Nanobody variants against a Nocardia ANTAR domain-containing protein

A helical histidine, able both to pack and to form hydrogen bonds, marked the site on the target, an ANTAR domain-containing protein from Nocardia. In the starting nanobody, residues from the framework, CDR2 and CDR3 converged on it. All structures and binding outcomes here came from computation, and none was measured.

Target sequence: MTIYANSRSMTSSVTVEWAWRAARSEPAWRLSWLPHHLTREQARAGMELAELLGRTDSVADNQEQARADALAGALGLTVQAALSVLHQRMYDRHPRD

Starting nanobody: QVQLQESGGGLVQAGGSLRLSCAASGSNVSRYSFGWYRQAPGKQRELVAVIIGRWNYQADSVKGRFTISRDNAKNTVYLQMDSLRPEDTAVYYCNAGEFNPSSDAYWGQGTQVTVSS

Co-folded model of the target and the binder:
Amino acid sequence: MTIYANSRSMTSSVTVEWAWRAARSEPAWRLSWLPHHLTREQARAGMELAELLGRTDSVADNQEQARADALAGALGLTVQAALSVLHQRMYDRHPRD
Amino acid sequence: QVQLQESGGGLVQAGGSLRLSCAASGSNVSRYSFGWYRQAPGKQRELVAVIIGRWNYQADSVKGRFTISRDNAKNTVYLQMDSLRPEDTAVYYCNAGEFNPSSDAYWGQGTQVTVSS
């Protein structure tokens, strides 16, 4: 288990991204790497996608590609768009000095 | 500690090709993600390409023209740059980092790419 979730937040043991409940009615959730309000299911999908796209030990696998596509699609994104956002956030935490 | 050395930059005519290399040395570099960034004078740096595990990305401005690849045996990441344009002129930087958890990041010193018309 890598995602820890309750009624108010989601955190991960493998990514720094997180989600939280920001409103009373759906779409009630926010995700650290997207600007929109999301359903809880979409926020969960965003957490899972951040974990999946951050794996350096992944072997090429059509099943993983299909899962990444489904998770990104639930967020209204392509995998490419999600990867660029997540990688830019990593860069922004570690700027060139 | 990881050290990165870029090479392969230079002057090239528009329509030409270059291949940039980023040689990585240090402990356990196989588990890092790698990216290429560029910065032209007076502009913000921009992400050009990323390779992490099986995933890769090229920015829309270079899609179809640039290809990122990795040779794990040589601990080297490449940026193949085809159909070069004057607007690709910039200093290109290699970056390596741990995406999960995001605790370390390393940068090369950069290599100049100049595309003449």
């Amino acid at each position: 288990m890598t995602i820890y979730a309750n009624s108010r937040s989601m955190t991960s043991s493998v990514t720094v991204e997180w989600a939280w409940r920001a409103a009373r009615s759906e779409p009630a959730w926010r995700l650290s790497w997207l600007p929109h309000h999301l359903t809880r299911e979409q926020a969960r999908a965003g957490m899972e996608l951040a974990e999946l796209l951050g794996r350096t030990d992944s072997v090429a696998d059509n099943q993983e590609q299909a899962r990444a596509d489904a998770l990104a699609g639930a967020l209204g994104l392509t995998v490419q768009a999600a990867l660029s956002v997540l990688h830019q956030r990593m860069y922004d935490r570690h700027p060139r000095d | 500690q990881v050290q990165l050395q870029e090479s392969g930059g230079g002057l090239v005519q528009a329509g030409g090709s270059l291949r940039l290399s980023c040689a990585a040395s240090g402990s356990n570099v196989s588990r890092y993600s790698f990216g290429w960034y560029r910065q032209a004078p007076g502009k913000q740096r921009e992400l050009v390409a990323v390779i992490i595990g099986r995933w890769n990305y090229q920015a829309d401005s270079v899609k179809g023209r640039f290809t990122i690849s990795r040779d794990n045996a040589k601990n080297t990441v490449y940026l193949q740059m085809d159909s070069l344009r004057p607007e690709d002129t910039a200093v290109y930087y290699c970056n390596a980092g741990e995406f999960n958890p995001s605790s370390d990041a390393y940068w090369g010193q950069g290599t100049q790419v100049t595309v003449s018309s």

Numbering ran sequentially along each chain, without an antibody scheme, which made that histidine His87. Each variant was built on the baseline, the best design up to that point, and compared with it.

What F99Y did to predicted binding was strengthen it. In CDR3, Phe99 had packed against target Leu53, Gly54, Leu86, His87 and Met90, whereas tyrosine kept only Gly54, Leu86 and Met90. Elsewhere, binder Trp55 reached target Leu83 and several hydrogen bonds changed, but the contacts did not clearly explain the gain. The mutation was carried forward.

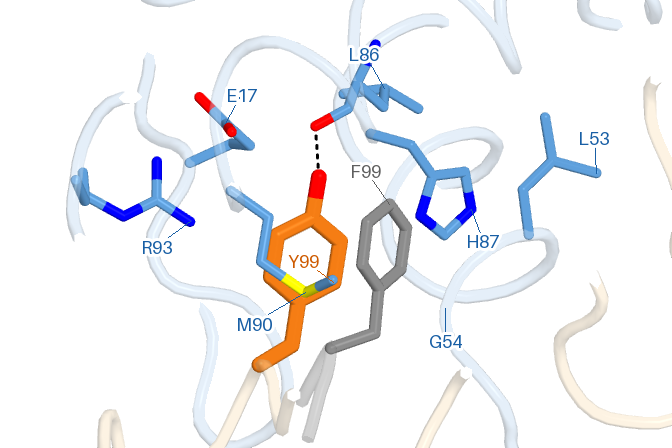
F99Y is shown with the old side chain gray, the new one orange, and target residues including Gly54, Leu86, His87 and Met90 blue. Throughout, dashed lines are the polar contacts of just the one model drawn; a bond that most other predictions lack is treated as absent in the text.

With F34M/N56T in place, the binder was predicted to outbind the baseline. CDR1 position 34 had no stable target contact as either residue, and CDR2 position 56 kept its backbone hydrogen bond to target Gln80. Binder Ser33 gained a hydrogen bond to target His87, while binder Arg31 lost one to target Thr56. The benefit may have been indirect and could not be assigned to either mutation. Both entered the baseline.

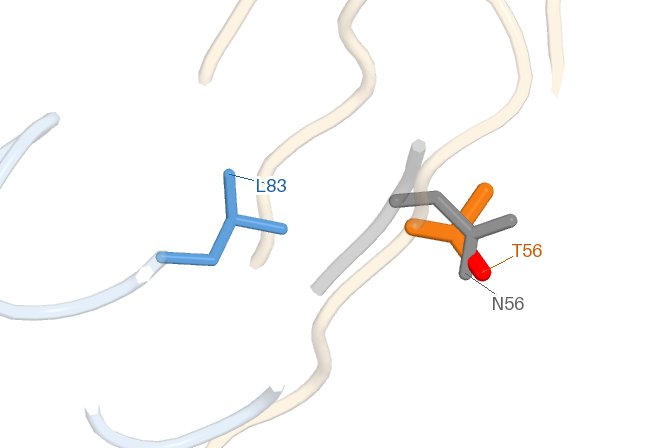
N56T is shown near target Leu83.

I52K/A105E was flagged as making little difference to predicted affinity. CDR2 Ile52 had rested on target Gly54, Arg55 and Thr56; lysine instead hydrogen-bonded to the Arg55 backbone and packed against Leu83. In CDR3, Glu105 leaned on target His94, which alanine had only grazed. Binder Arg54 lost contacts with target Ser58, perhaps offsetting these gains. The baseline stood.

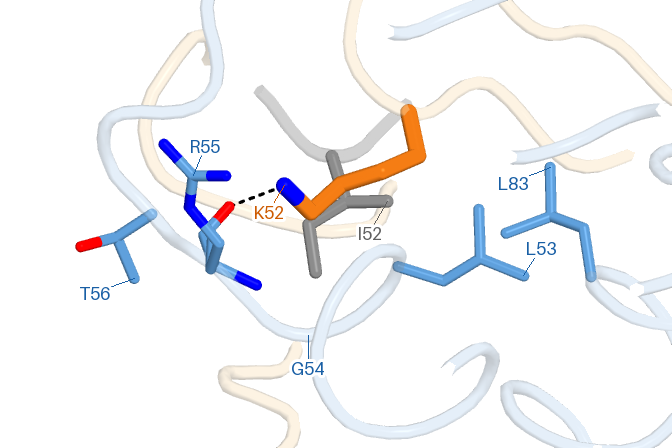
I52K is shown with target Gly54, Arg55, Thr56 and Leu83.

Computationally, the binder carrying S33A/P101R bound far more favorably than the baseline. CDR1 Ser33 had hydrogen-bonded to target His87 and packed against Met90, while alanine made only glancing contacts. CDR3 Pro101 had brushed target Val16, and Arg101 formed a backbone hydrogen bond to target Arg93. Binder Glu98, Tyr99 and Tyr37 also gained hydrogen bonds, to target Arg93, His87 and Gln88 respectively. Replacing proline may have freed the loop to settle against the helix, although neither mutation was tested alone. This variant became the baseline.

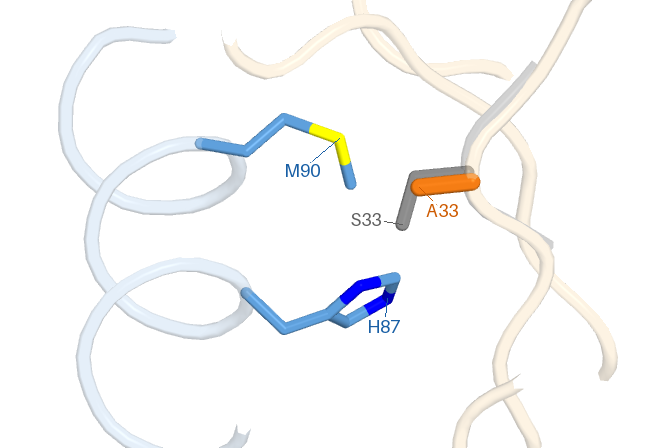
S33A is shown beside target His87 and Met90.

The verdict on Y32K/Y99R was greatly reduced predicted binding. CDR1 Tyr32 had only skimmed target Thr56, but Tyr99 had covered target Gly54, Leu86, His87 and Met90. The variant could not be placed reliably on the target, so its contacts were unknown. A charged arginine plausibly suited that largely nonpolar patch poorly. Neither mutation was kept.

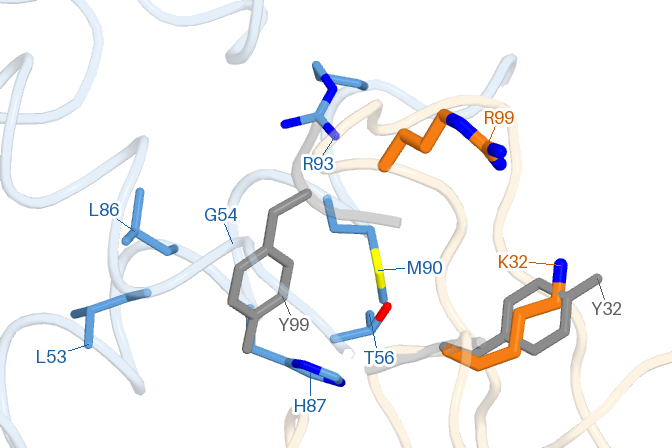
Y32K/Y99R is laid onto the earlier design's pose, with target Gly54, Thr56, Leu86, His87 and Met90.

What W55T/R101T did to modelled binding was weaken it sharply. CDR2 Trp55 had nestled among target Leu52, Leu53, Glu64, Gln65, Ala68, Val79 and Leu83, and threonine reached only Leu83. Position 101 also lost its backbone hydrogen bond to target Arg93. Emptying a mostly hydrophobic pocket was a likely cost, though the CDR3 mutation may have contributed. The pair was dropped.

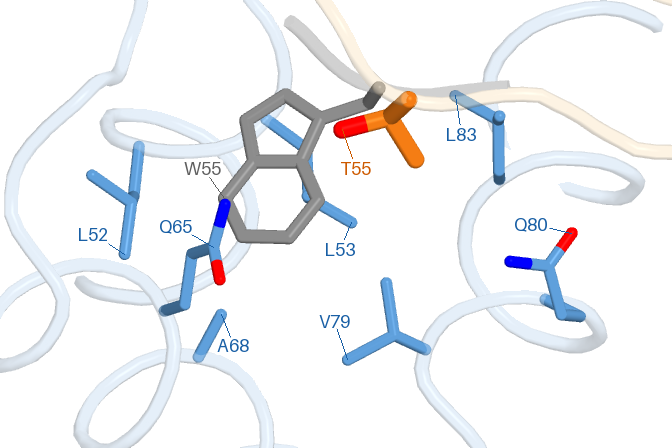
W55T is shown among target Leu52, Leu53, Gln65, Ala68, Val79 and Leu83.

With I52K/D104A in place, the binder was expected to underperform the baseline. Lys52 exchanged isoleucine's packing on target Gly54 and Thr56 for Leu53, Leu83 and a hydrogen bond to the Arg55 backbone. CDR3 position 104 stayed at the fringe, near target His94. As in the earlier lysine variant, binder Arg54 lost hydrogen bonding to target Ser58, suggesting that lysine disturbed its neighbor, though D104A may have shared in the loss. The baseline was retained.

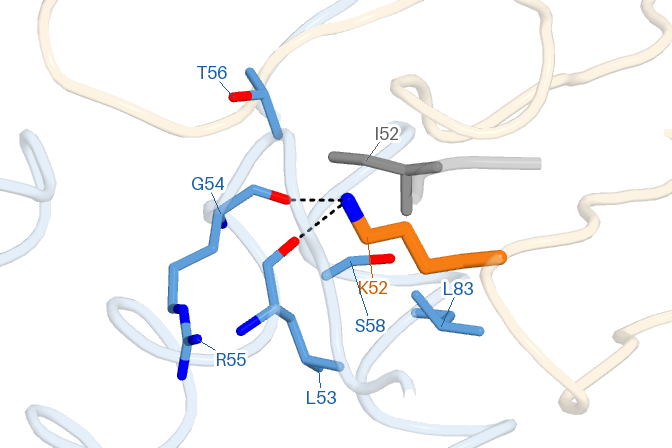
I52K is shown with target Leu53, Arg55, Ser58 and Leu83.

R54Q/Y99L was flagged for a predicted loss of affinity. CDR2 Gln54 still lay along target Ser58, Val59 and Ala60, but traded arginine's hydrogen bonds with Gln65 and the Ser58 backbone for ones with Glu64 and the Val59 backbone. Leu99 preserved tyrosine's packing partners and gained a backbone bond to target Arg93, but lost the hydrogen bond to His87. Binder Trp55 also slipped from target Glu64 and Leu83. Either mutation could have been responsible, and both were discarded.

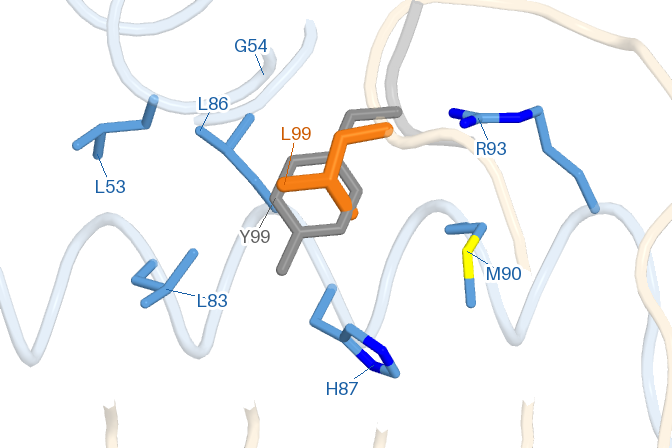
Y99L is shown with target Gly54, Leu86, His87, Met90 and Arg93.

Computationally, the binder carrying T56I bound comparably to the baseline. Both residues hydrogen-bonded to target Gln80 through their backbone, as asparagine had, which probably explained the tolerance for a different side chain. An added backbone bond from binder Gln58 to the same glutamine brought no clear benefit, and threonine stayed.

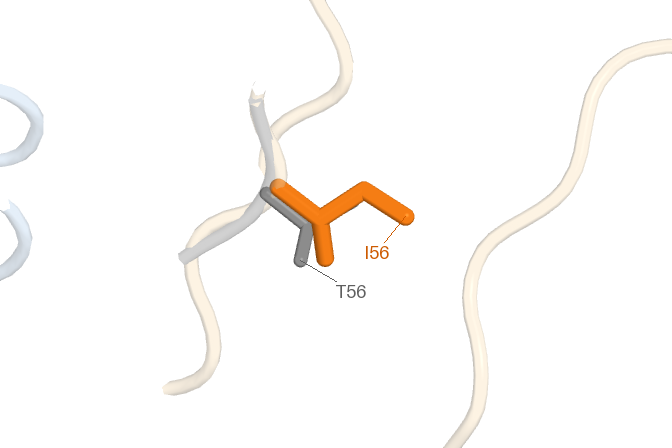
T56I is shown with no target residue close enough to draw.

The verdict on S30H/N95T was much weaker predicted binding. CDR1 position 30 lost a faint contact with target Thr56. CDR3 Asn95 had hydrogen-bonded to target His87, whereas threonine packed against Tyr91. Other CDR3 residues gained contacts with target Tyr91 and His94, but binder Glu98 and Arg101 lost their backbone bonds to Arg93, suggesting an unfavorable shift of the loop. The variant was set aside.

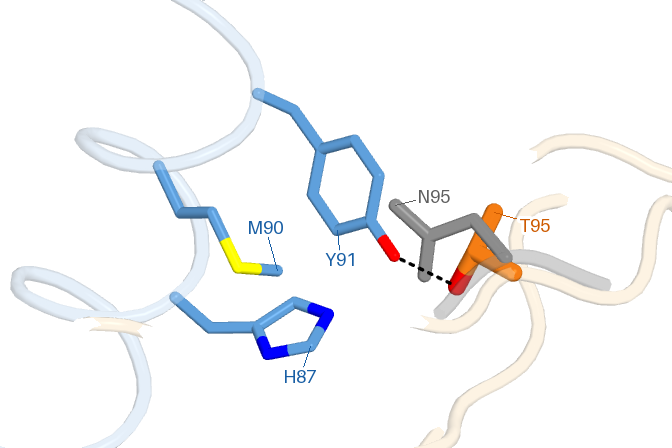
N95T is shown beside target His87, Met90 and Tyr91.

What V50N/Y99H did to computed binding was weaken it greatly. CDR2 position 50 still met target His87, now with a polar amide. His99 hydrogen-bonded to the backbone of target Gly54 and kept Met90, but let go of Leu86 and His87. Framework Tyr37 and Leu47 lost contacts too. Small polar groups may have been a poor exchange for nonpolar packing around the target histidine. The baseline did not change.

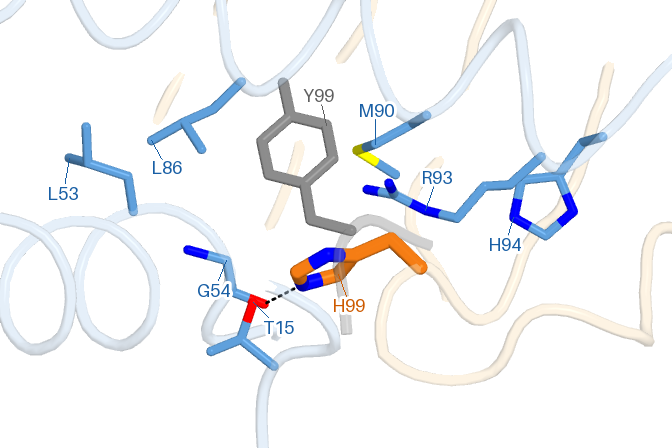
Y99H is shown with target Gly54, Leu86 and Met90.

With R31L/Y57T in place, the binder was predicted to fall far short of the baseline. CDR1 position 31 grazed target Thr56 both before and after. CDR2 Tyr57 had spanned target Gln80, Leu83 and Ser84, while threonine touched only Leu83, and neighboring binder Thr56 lost its bond to Gln80. Removal of the ring seemed the likelier cause, although it was not isolated. Both mutations were left behind.

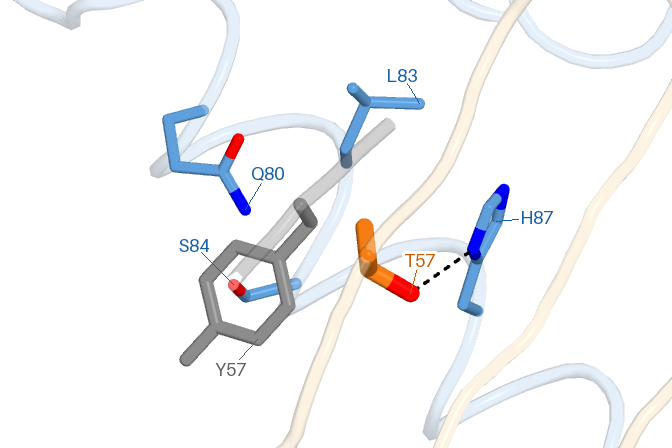
Y57T is shown against target Gln80, Leu83, Ser84 and His87.

Y32V/N100T was flagged for lower predicted affinity. Position 32 remained marginal to the interface. CDR3 Asn100 had packed against target Val14, Thr15 and Gly54 and hydrogen-bonded to the Gly54 backbone, but threonine merely brushed the target loop from Val14 to Val16. The backbone bonds to target Arg93 also disappeared, so asparagine may have helped to position CDR3. The pair was not adopted.

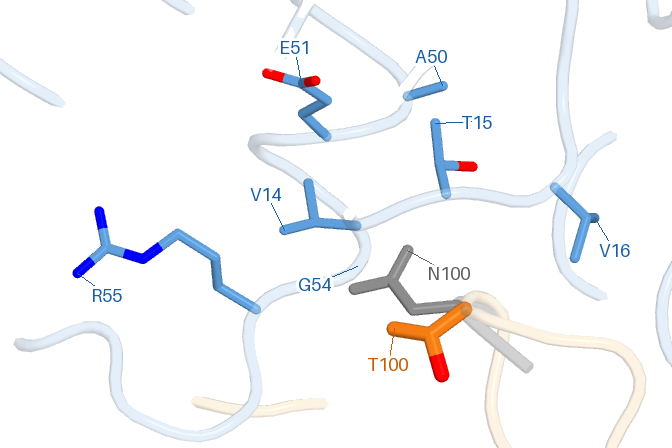
N100T is shown near target Val14, Thr15, Val16 and Gly54.

Computationally, the binder carrying Y57F/A105E bound about as well as the baseline. Phe57 retained tyrosine's packing on target Gln80, Leu83 and Ser84, suggesting that the ring mattered more than the hydroxyl. Position 105 moved from target His94 to Met90 and Tyr91, hydrogen-bonding to the latter's backbone, while binder Tyr37 lost its bond to target Gln88. The baseline was kept.

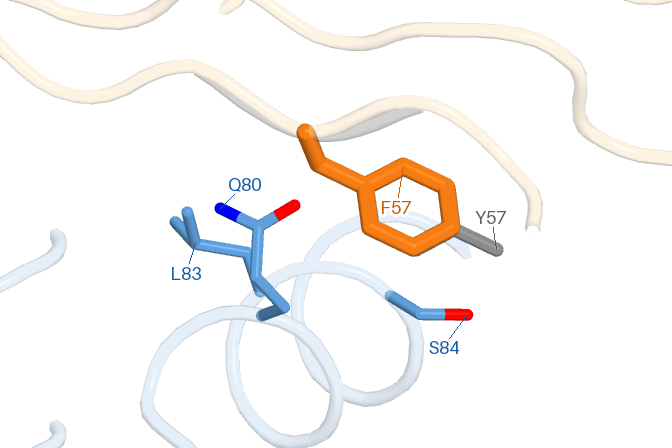
Y57F is shown against target Gln80, Leu83 and Ser84.

The verdict on Y99T was a large drop in predicted binding. Threonine packed against target Gly54 and hydrogen-bonded to its backbone, but gave up tyrosine's contacts with Leu86, His87 and Met90. Binder Asn95 also lost its bond to His87. This single mutation gave the clearest evidence that position 99 needed enough bulk to span the patch. Tyrosine remained.

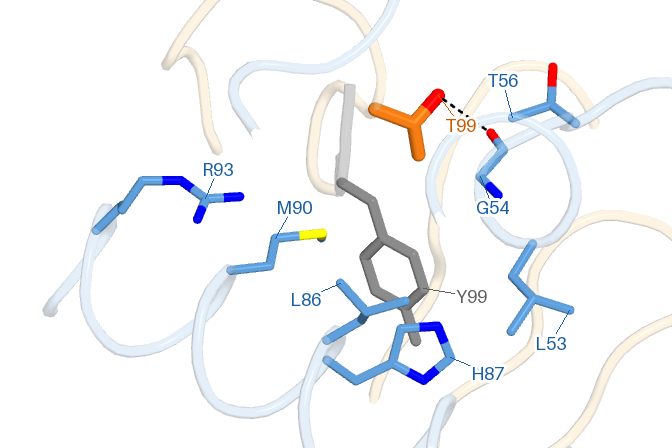
Y99T is shown with target Gly54, Leu86, His87 and Met90.

What G35R/R101E did to predicted binding was weaken it severely. CDR1 Gly35 had scarcely met target His87; arginine hydrogen-bonded to it and packed against Met90. However, framework Tyr37 lost its contacts with target His87 and Gln88, and Leu47 its contact with Ser84, as though the larger residue had crowded them away. Glu101 also lacked the backbone bond to target Arg93 and only grazed Val16, so either mutation could have contributed. Neither was retained.

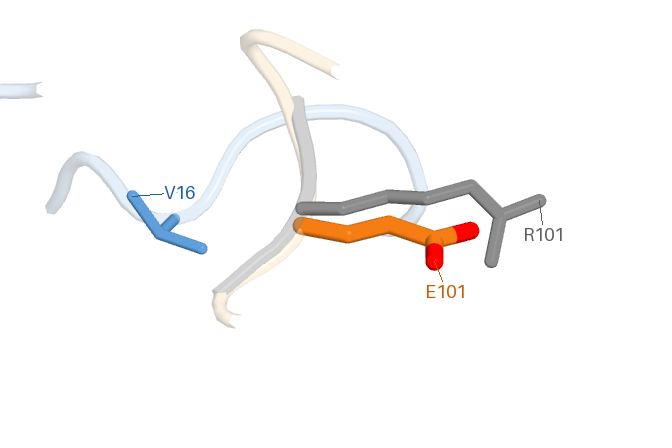
R101E is shown near target Val16.

The best design overall carried S33A/F34M/N56T/F99Y/P101R. It had a confidently modelled interface and was predicted to bind far better than the starting nanobody.

Final sequence: QVQLQESGGGLVQAGGSLRLSCAASGSNVSRYAMGWYRQAPGKQRELVAVIIGRWTYQADSVKGRFTISRDNAKNTVYLQMDSLRPEDTAVYYCNAGEYNRSSDAYWGQGTQVTVSS

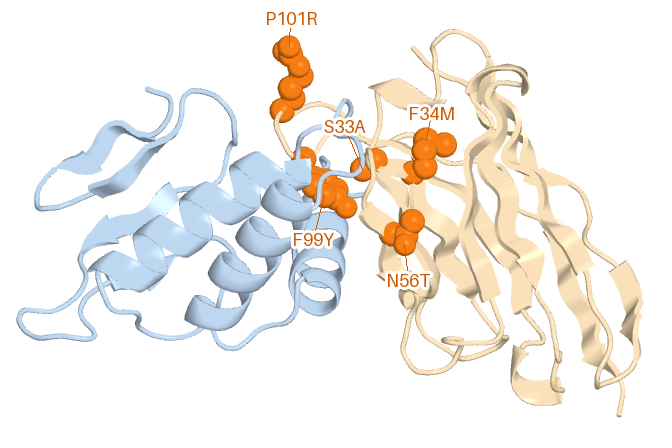
The final complex is shown with the target pale blue, the binder pale orange, and side chains that differ from the start as orange spheres.

The predictions favored an interface carried by aromatic binder residues: Trp55 in the pocket around target Leu52, Leu53 and Val79, tyrosine or phenylalanine at 57 along target Gln80, Leu83 and Ser84, and Tyr99 across target Gly54, Leu86, His87 and Met90. They also favored surrounding target His87 with packing from binder Tyr37, Leu47 and Val50 and a hydrogen bond from Asn95, while keeping positions 33 and 35 small. Binder Arg54 and Asn100 held the target's Ser58 and Gly54 through hydrogen bonds, and the CDR3 backbone engaged target Arg93. Binder positions 56 and 105 appeared more tolerant. The changes to avoid, mostly inferred from paired mutations, were shrinking the aromatics, placing charged or small polar residues at 99, crowding target His87, and trading established backbone hydrogen bonds for new contacts elsewhere.